User: Here are the sequences.

Target, a DUF1307 domain-containing protein from Faecalicoccus pleomorphus: MRKIIIVSMLSLLMAGCSSNKTETAAMNCSLKQDSNGGVMEVSSDFEYDRDKDIILSQKQHTTITVSDQNTYDQMVQTFQTSQQANGYKDIKGVSYSFENNDENLSIDEIIDIDFNSISSDDYHVMANGQTDVKGTSSPIISATKTKENLESMGFVCDMRYR

Starting minibinder, 63 residues: MEYSEEGRKEFQKDLVRFFELLEELEERSEEEEDEEELEEILEELAEIYYEARRSWFVRRVRA

This is the structural model for those sequences.
Amino acid sequence: MRKIIIVSMLSLLMAGCSSNKTETAAMNCSLKQDSNGGVMEVSSDFEYDRDKDIILSQKQHTTITVSDQNTYDQMVQTFQTSQQANGYKDIKGVSYSFENNDENLSIDEIIDIDFNSISSDDYHVMANGQTDVKGTSSPIISATKTKENLESMGFVCDMRYR
Amino acid sequence: MEYSEEGRKEFQKDLVRFFELLEELEERSEEEEDEEELEEILEELAEIYYEARRSWFVRRVRA
């Protein structure tokens, strides 16, 4: 009985400490662009440290849908081949998937980044050299500046603070 | 800001070009006689997508 009581009180303490160390919040940014040839939908889901304004994770989902079966078949073959050079495979902290949907005539690309695991050097490569971070430590990326940048490109963002 | 008005216009040009290539691909695929030209269109389509995708990764490092 004394061990059970100690474990219960310790669990409550750890839960309280965990809630105070990192105040995480969510942000979604999305873009939809369509034309006669097809529809592109991009959605990025972020987790960020509210107090430090630092991105912790990003999950980006891109869907490209076309209306013509022949166009679909050609697009799938091309993207299945080209993803080998563009798929970010074997990067610590990055998960990549590419799938096609024959029923909807769409391709789906998912990129999942753990900013606590990826190195700044690897993230620099993913951004095609367009970051100012380098080294083996993880990149420190502002959540509010990310929102501003994506909105300037036409994304609609929903940044949640609580 | 790297994503100023000029950056926004450049990104939007890439999206316009991407969808122009999709429309061209749809038109040419109906004929089926220009498969080498179709491959060139498809390669450009993929290149434009990956170039646009790089713009969607966050590049800012300071709050």

What is the site like?

Model: The binder rests mainly its second and third helices against target strands bearing Met40, Ile64 and Glu109 and helices bearing Phe79 and Met153. All structures and outcomes here are computed, not measured.

User: The starting design is the current lead. Give me a call on E23S, in the second helix: keep, cut, or indifferent?

Model: Indifferent; predicted binding is flat. Glu23 rests against the target's Asn36, while serine only grazes Asn36 and Gly37, so that contact seems to matter little.

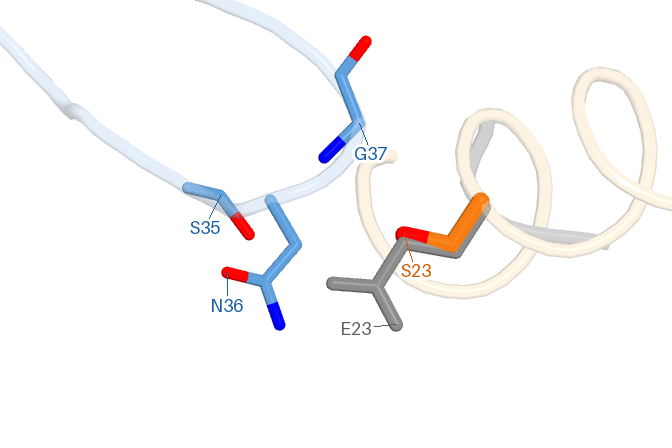
E23S near target Asn36 and Gly37, with the old side chain gray, the new one orange and target residues blue. Only one of the repeated predictions is pictured each time, with dashes for its possible hydrogen bonds; the text follows the consensus of the predictions, so the two can differ.

User: Does R60F, in the tail, improve recognition of the target?

Model: No; predicted recognition is essentially unaffected. Arg60 skims the target's Ile140, Ile141 and Ser142, and phenylalanine merely brushes Ile141.

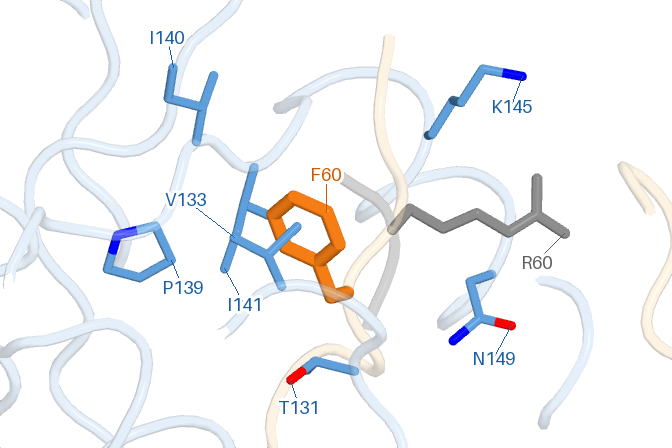
R60F near target Ile140 and Ile141.

User: Is binding impaired by R53Y, in the third helix?

Model: Yes, severely, in the prediction. Arg53 forms a salt bridge with the target's Glu109, hydrogen-bonds to Tyr88 and the Asn86 backbone, and lies against Ile111. Tyrosine yields no reliable pose, perhaps because a rigid, neutral ring fits this polar network poorly.

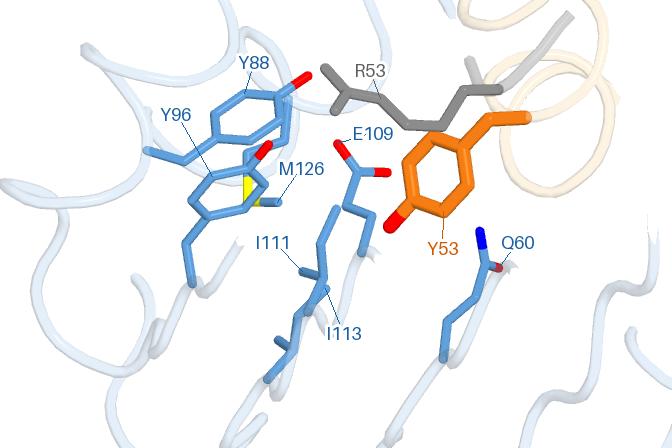
R53Y near target Tyr88, Glu109 and Ile111.

User: Is binding enhanced by the R53F variant?

Model: No, predicted binding is diminished, though less than with tyrosine. Phenylalanine leans on the target's Met40 and gives up arginine's polar bonds. The binder's Arg54 picks up Asn86 and Tyr88, which may partly compensate.

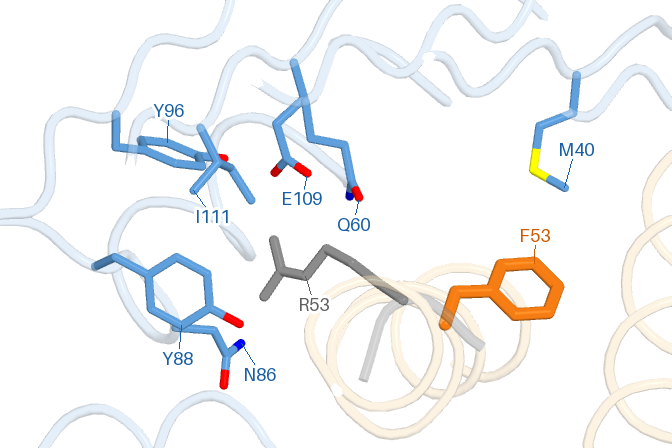
R53F near target Met40, Tyr88 and Glu109.

User: Is R53L predicted to strengthen or weaken binding?

Model: Neither; predicted binding stays about the same. Leucine loses arginine's bonds and hardly reaches the target's Met40, but the pose shifts: binder Leu45 meets target Phe79, and binder Glu51 forms a backbone hydrogen bond with target Asn128. That rearrangement may offset the loss.

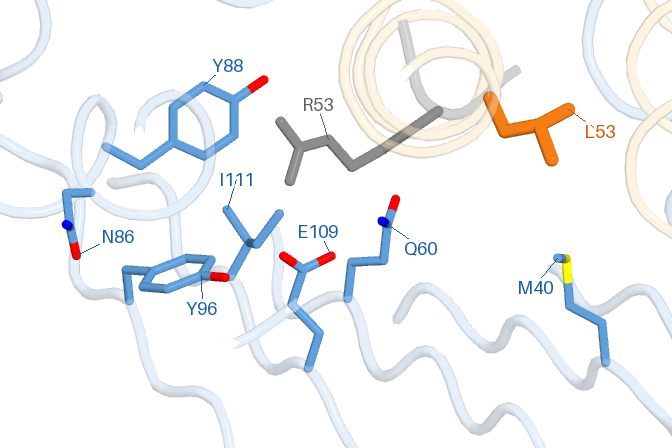
R53L near target Met40, Tyr88 and Glu109.

User: Is L15I, in the second helix, a weaker or stronger partner?

Model: Apparently neither, by prediction. Both side chains sit against the target's Gln33 and Met40, which seem to accept either hydrophobic shape.

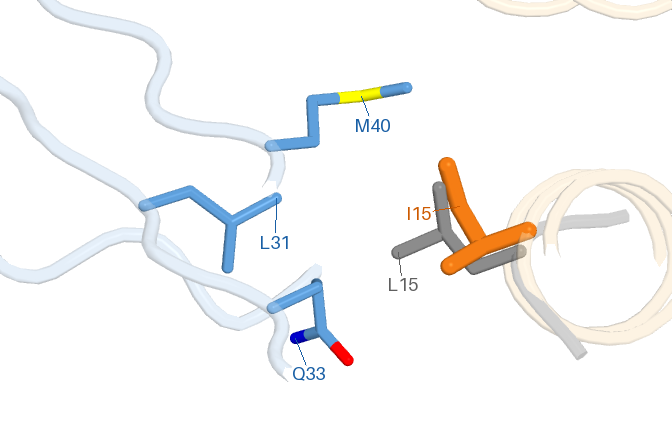
L15I near target Leu31, Gln33 and Met40.

User: What is the call on R60L, back in the tail?

Model: Indifferent; modelled binding is flat. Leucine only skims the target's Thr131 and Ile141. Like arginine and phenylalanine, it finds little to grip.

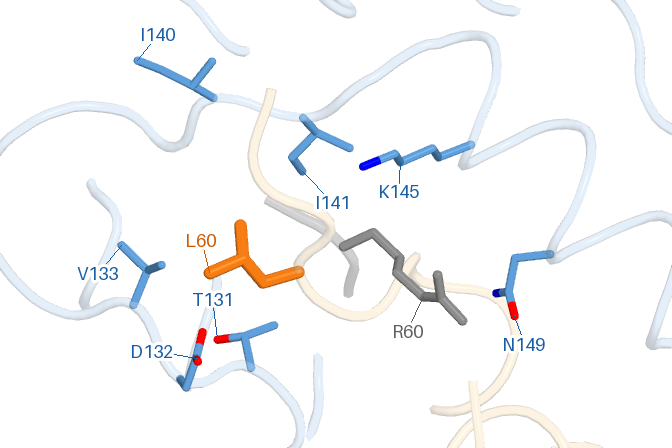
R60L near target Thr131, Ile140 and Ile141.

User: Does R53K improve recognition?

Model: No, predicted recognition worsens sharply. Lysine keeps the salt bridge to the target's Glu109 and the contact with Ile111, but loses the hydrogen bonds to Asn86 and Tyr88. Charge alone is apparently insufficient, though the contacts don't explain why lysine fares so much worse than leucine.

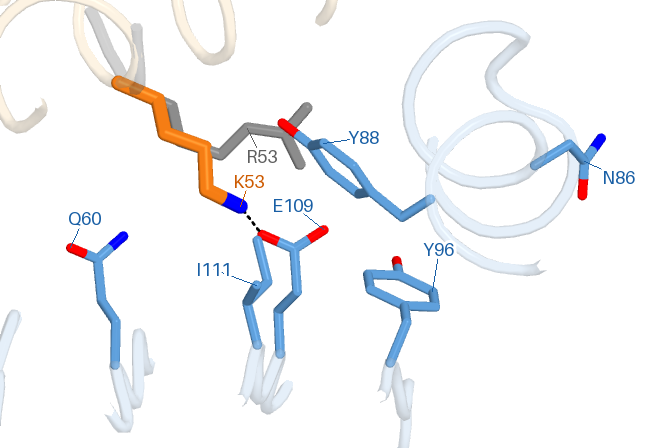
R53K near target Asn86, Tyr88 and Glu109.

User: Is binding impaired by A46D, in the third helix?

Model: Yes, the predicted loss is large. Ala46 nestles against the target's Phe79, whereas aspartate leaves that ring and hydrogen-bonds to Ser82. The new bond probably cannot repay the cost of putting a charge beside a hydrophobic surface.

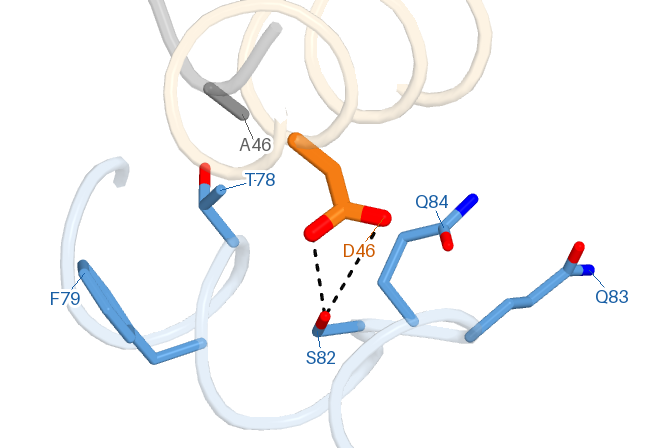
A46D near target Phe79 and Ser82.

User: Is binding enhanced by E2S, near the N-terminus?

Model: No, it is computed to be essentially unaltered. Glu2 just grazes the target's Gln130, and serine has no lasting contact. This round also leaves the starting design as the current lead.

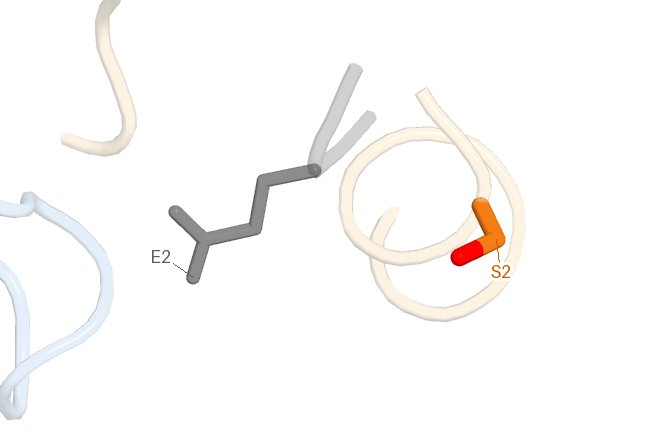
E2S with the old binder laid onto the new pose and no target residue close enough to draw.

User: Is R53A predicted to strengthen or weaken binding?

Model: It is predicted to weaken it. Alanine is too short to reach arginine's partners and only brushes the target's Gln60. Losing that network plausibly costs binding, although leucine shows that a shifted pose can manage without it.

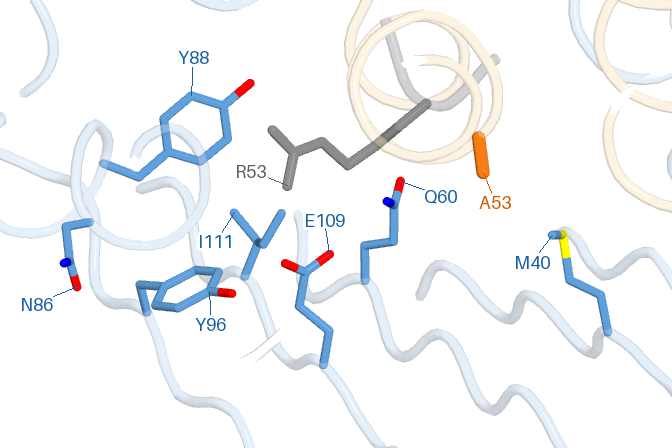
R53A near target Gln60, Tyr88 and Glu109.

User: Is V61T, in the tail, a weaker or stronger partner?

Model: Neither, the prediction suggests. Valine lightly touches the target's Asp132, Val133, Ile140 and Ile141, and similarly sized threonine is just as loose against Ile140, Ser142 and Lys145.

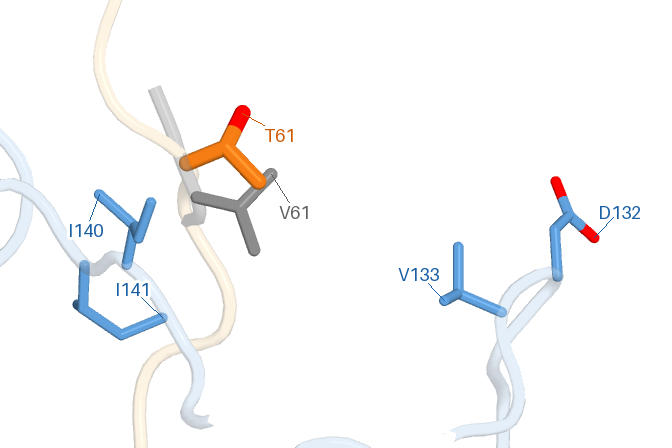
V61T near target Val133, Ile140 and Ile141.

User: Keep, cut, or indifferent on Y49L, in the third helix?

Model: Cut; predicted binding falls steeply. Tyr49 lies among the target's Met40, Ile64 and Phe79 and hydrogen-bonds to Thr62 and Glu109, so it suits a spot that is both greasy and polar. Leucine is shorter, has no hydroxyl, and gives no dependable pose.

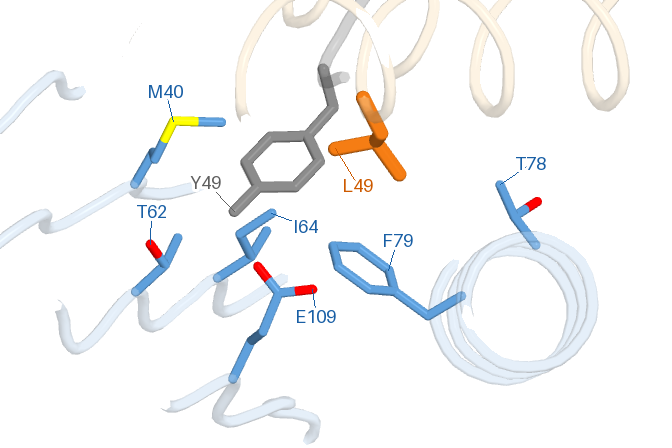
Y49L near target Thr62, Phe79 and Glu109.

User: Does Y49I improve recognition?

Model: No, modelled recognition is far worse, again without a trustworthy pose. Hydrophobicity alone seems inadequate here. Both mutations remove tyrosine's ring and hydroxyl together, so neither tells us which matters more.

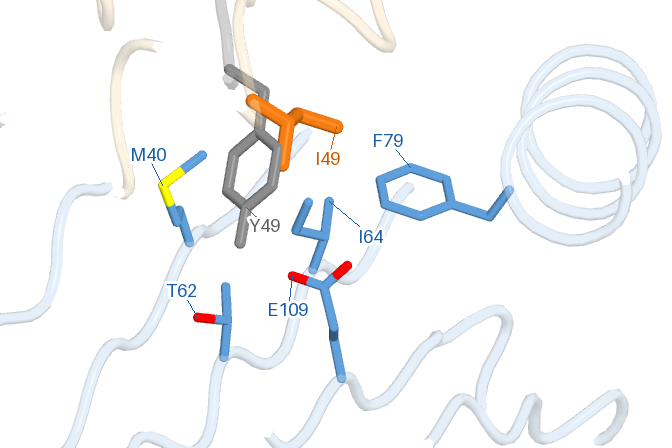
Y49I near target Thr62, Ile64 and Glu109.

User: Is binding impaired by F11N, in the second helix?

Model: Not at all; predicted binding is enhanced, and this becomes the current lead. Phe11 rests on the target's Leu31 and Met153. Asparagine gives up Leu31 but stays against Met153 and hydrogen-bonds to its backbone. An available backbone group may be better served by an amide than by a ring.

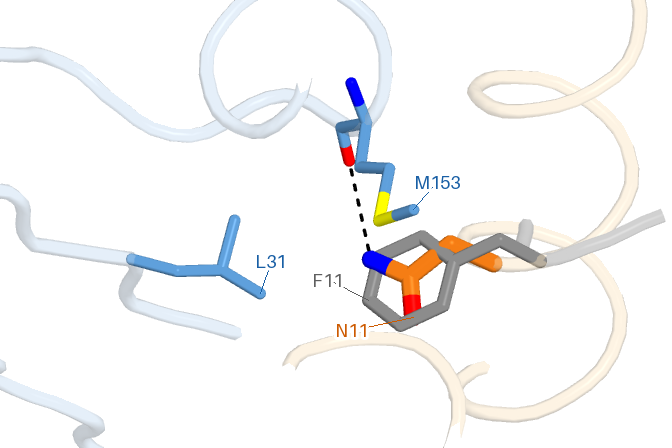
F11N near target Leu31 and Met153.

User: With F11N in place, is binding enhanced by L45A, in the third helix?

Model: Yes, predicted binding is enhanced, and the current lead takes this mutation too. Leu45 only grazes the target's Phe79, and alanine makes no steady contact. Elsewhere, binder Phe19 gains target Ile64 and binder Arg59 gains target Ala127 and Asn128, while binder Tyr50 loses its hydrogen bond to target Ser82. Less bulk may let the binder settle differently, but the contacts give no clear cause.

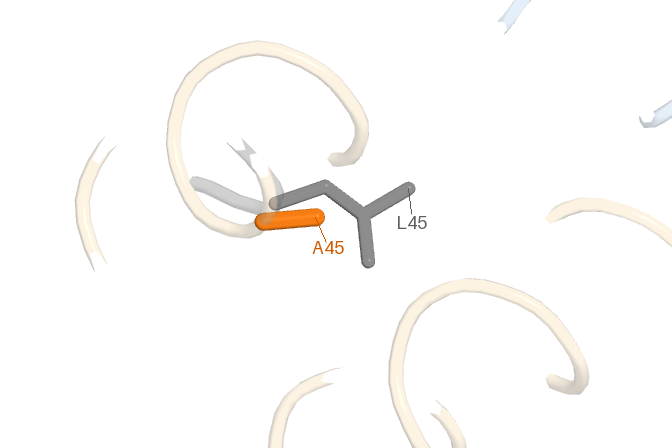
L45A, with no target residue close enough to draw.

User: Which design is best overall?

Model: The one carrying F11N and L45A, which is predicted to bind better than the start and has a confidently modelled interface.

Its sequence: MEYSEEGRKENQKDLVRFFELLEELEERSEEEEDEEELEEILEEAAEIYYEARRSWFVRRVRA

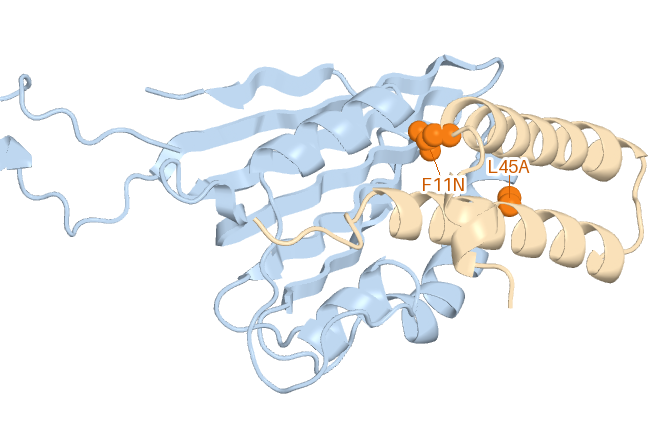
The final complex, with the target pale blue, the binder pale orange, and the side chains changed by F11N and L45A as orange spheres.

User: What does this target want from a binder?

Model: The predictions favor a third helix with tyrosine at 49, joining hydrophobic packing to hydrogen bonds with the target's Thr62 and Glu109. They favor arginine at binder position 53, linking the target's Glu109, Tyr88 and Asn86; only leucine matches it, in a shifted pose. Small, nonpolar alanine suits binder position 46 against target Phe79, and alanine is preferred to leucine at 45. Position 11 favors asparagine, which can bond to the target's Met153 backbone.

The binder's Phe18, Phe19, Tyr50, Trp56, Phe57 and Val58 also make up much of the modelled interface, though no round tests them. Position 15 accepts leucine or isoleucine, and the mutations tried at 2, 23, 60 and 61 make little difference. The predictions argue against aspartate at 46, leucine or isoleucine at 49, and tyrosine, lysine, phenylalanine or alanine at 53.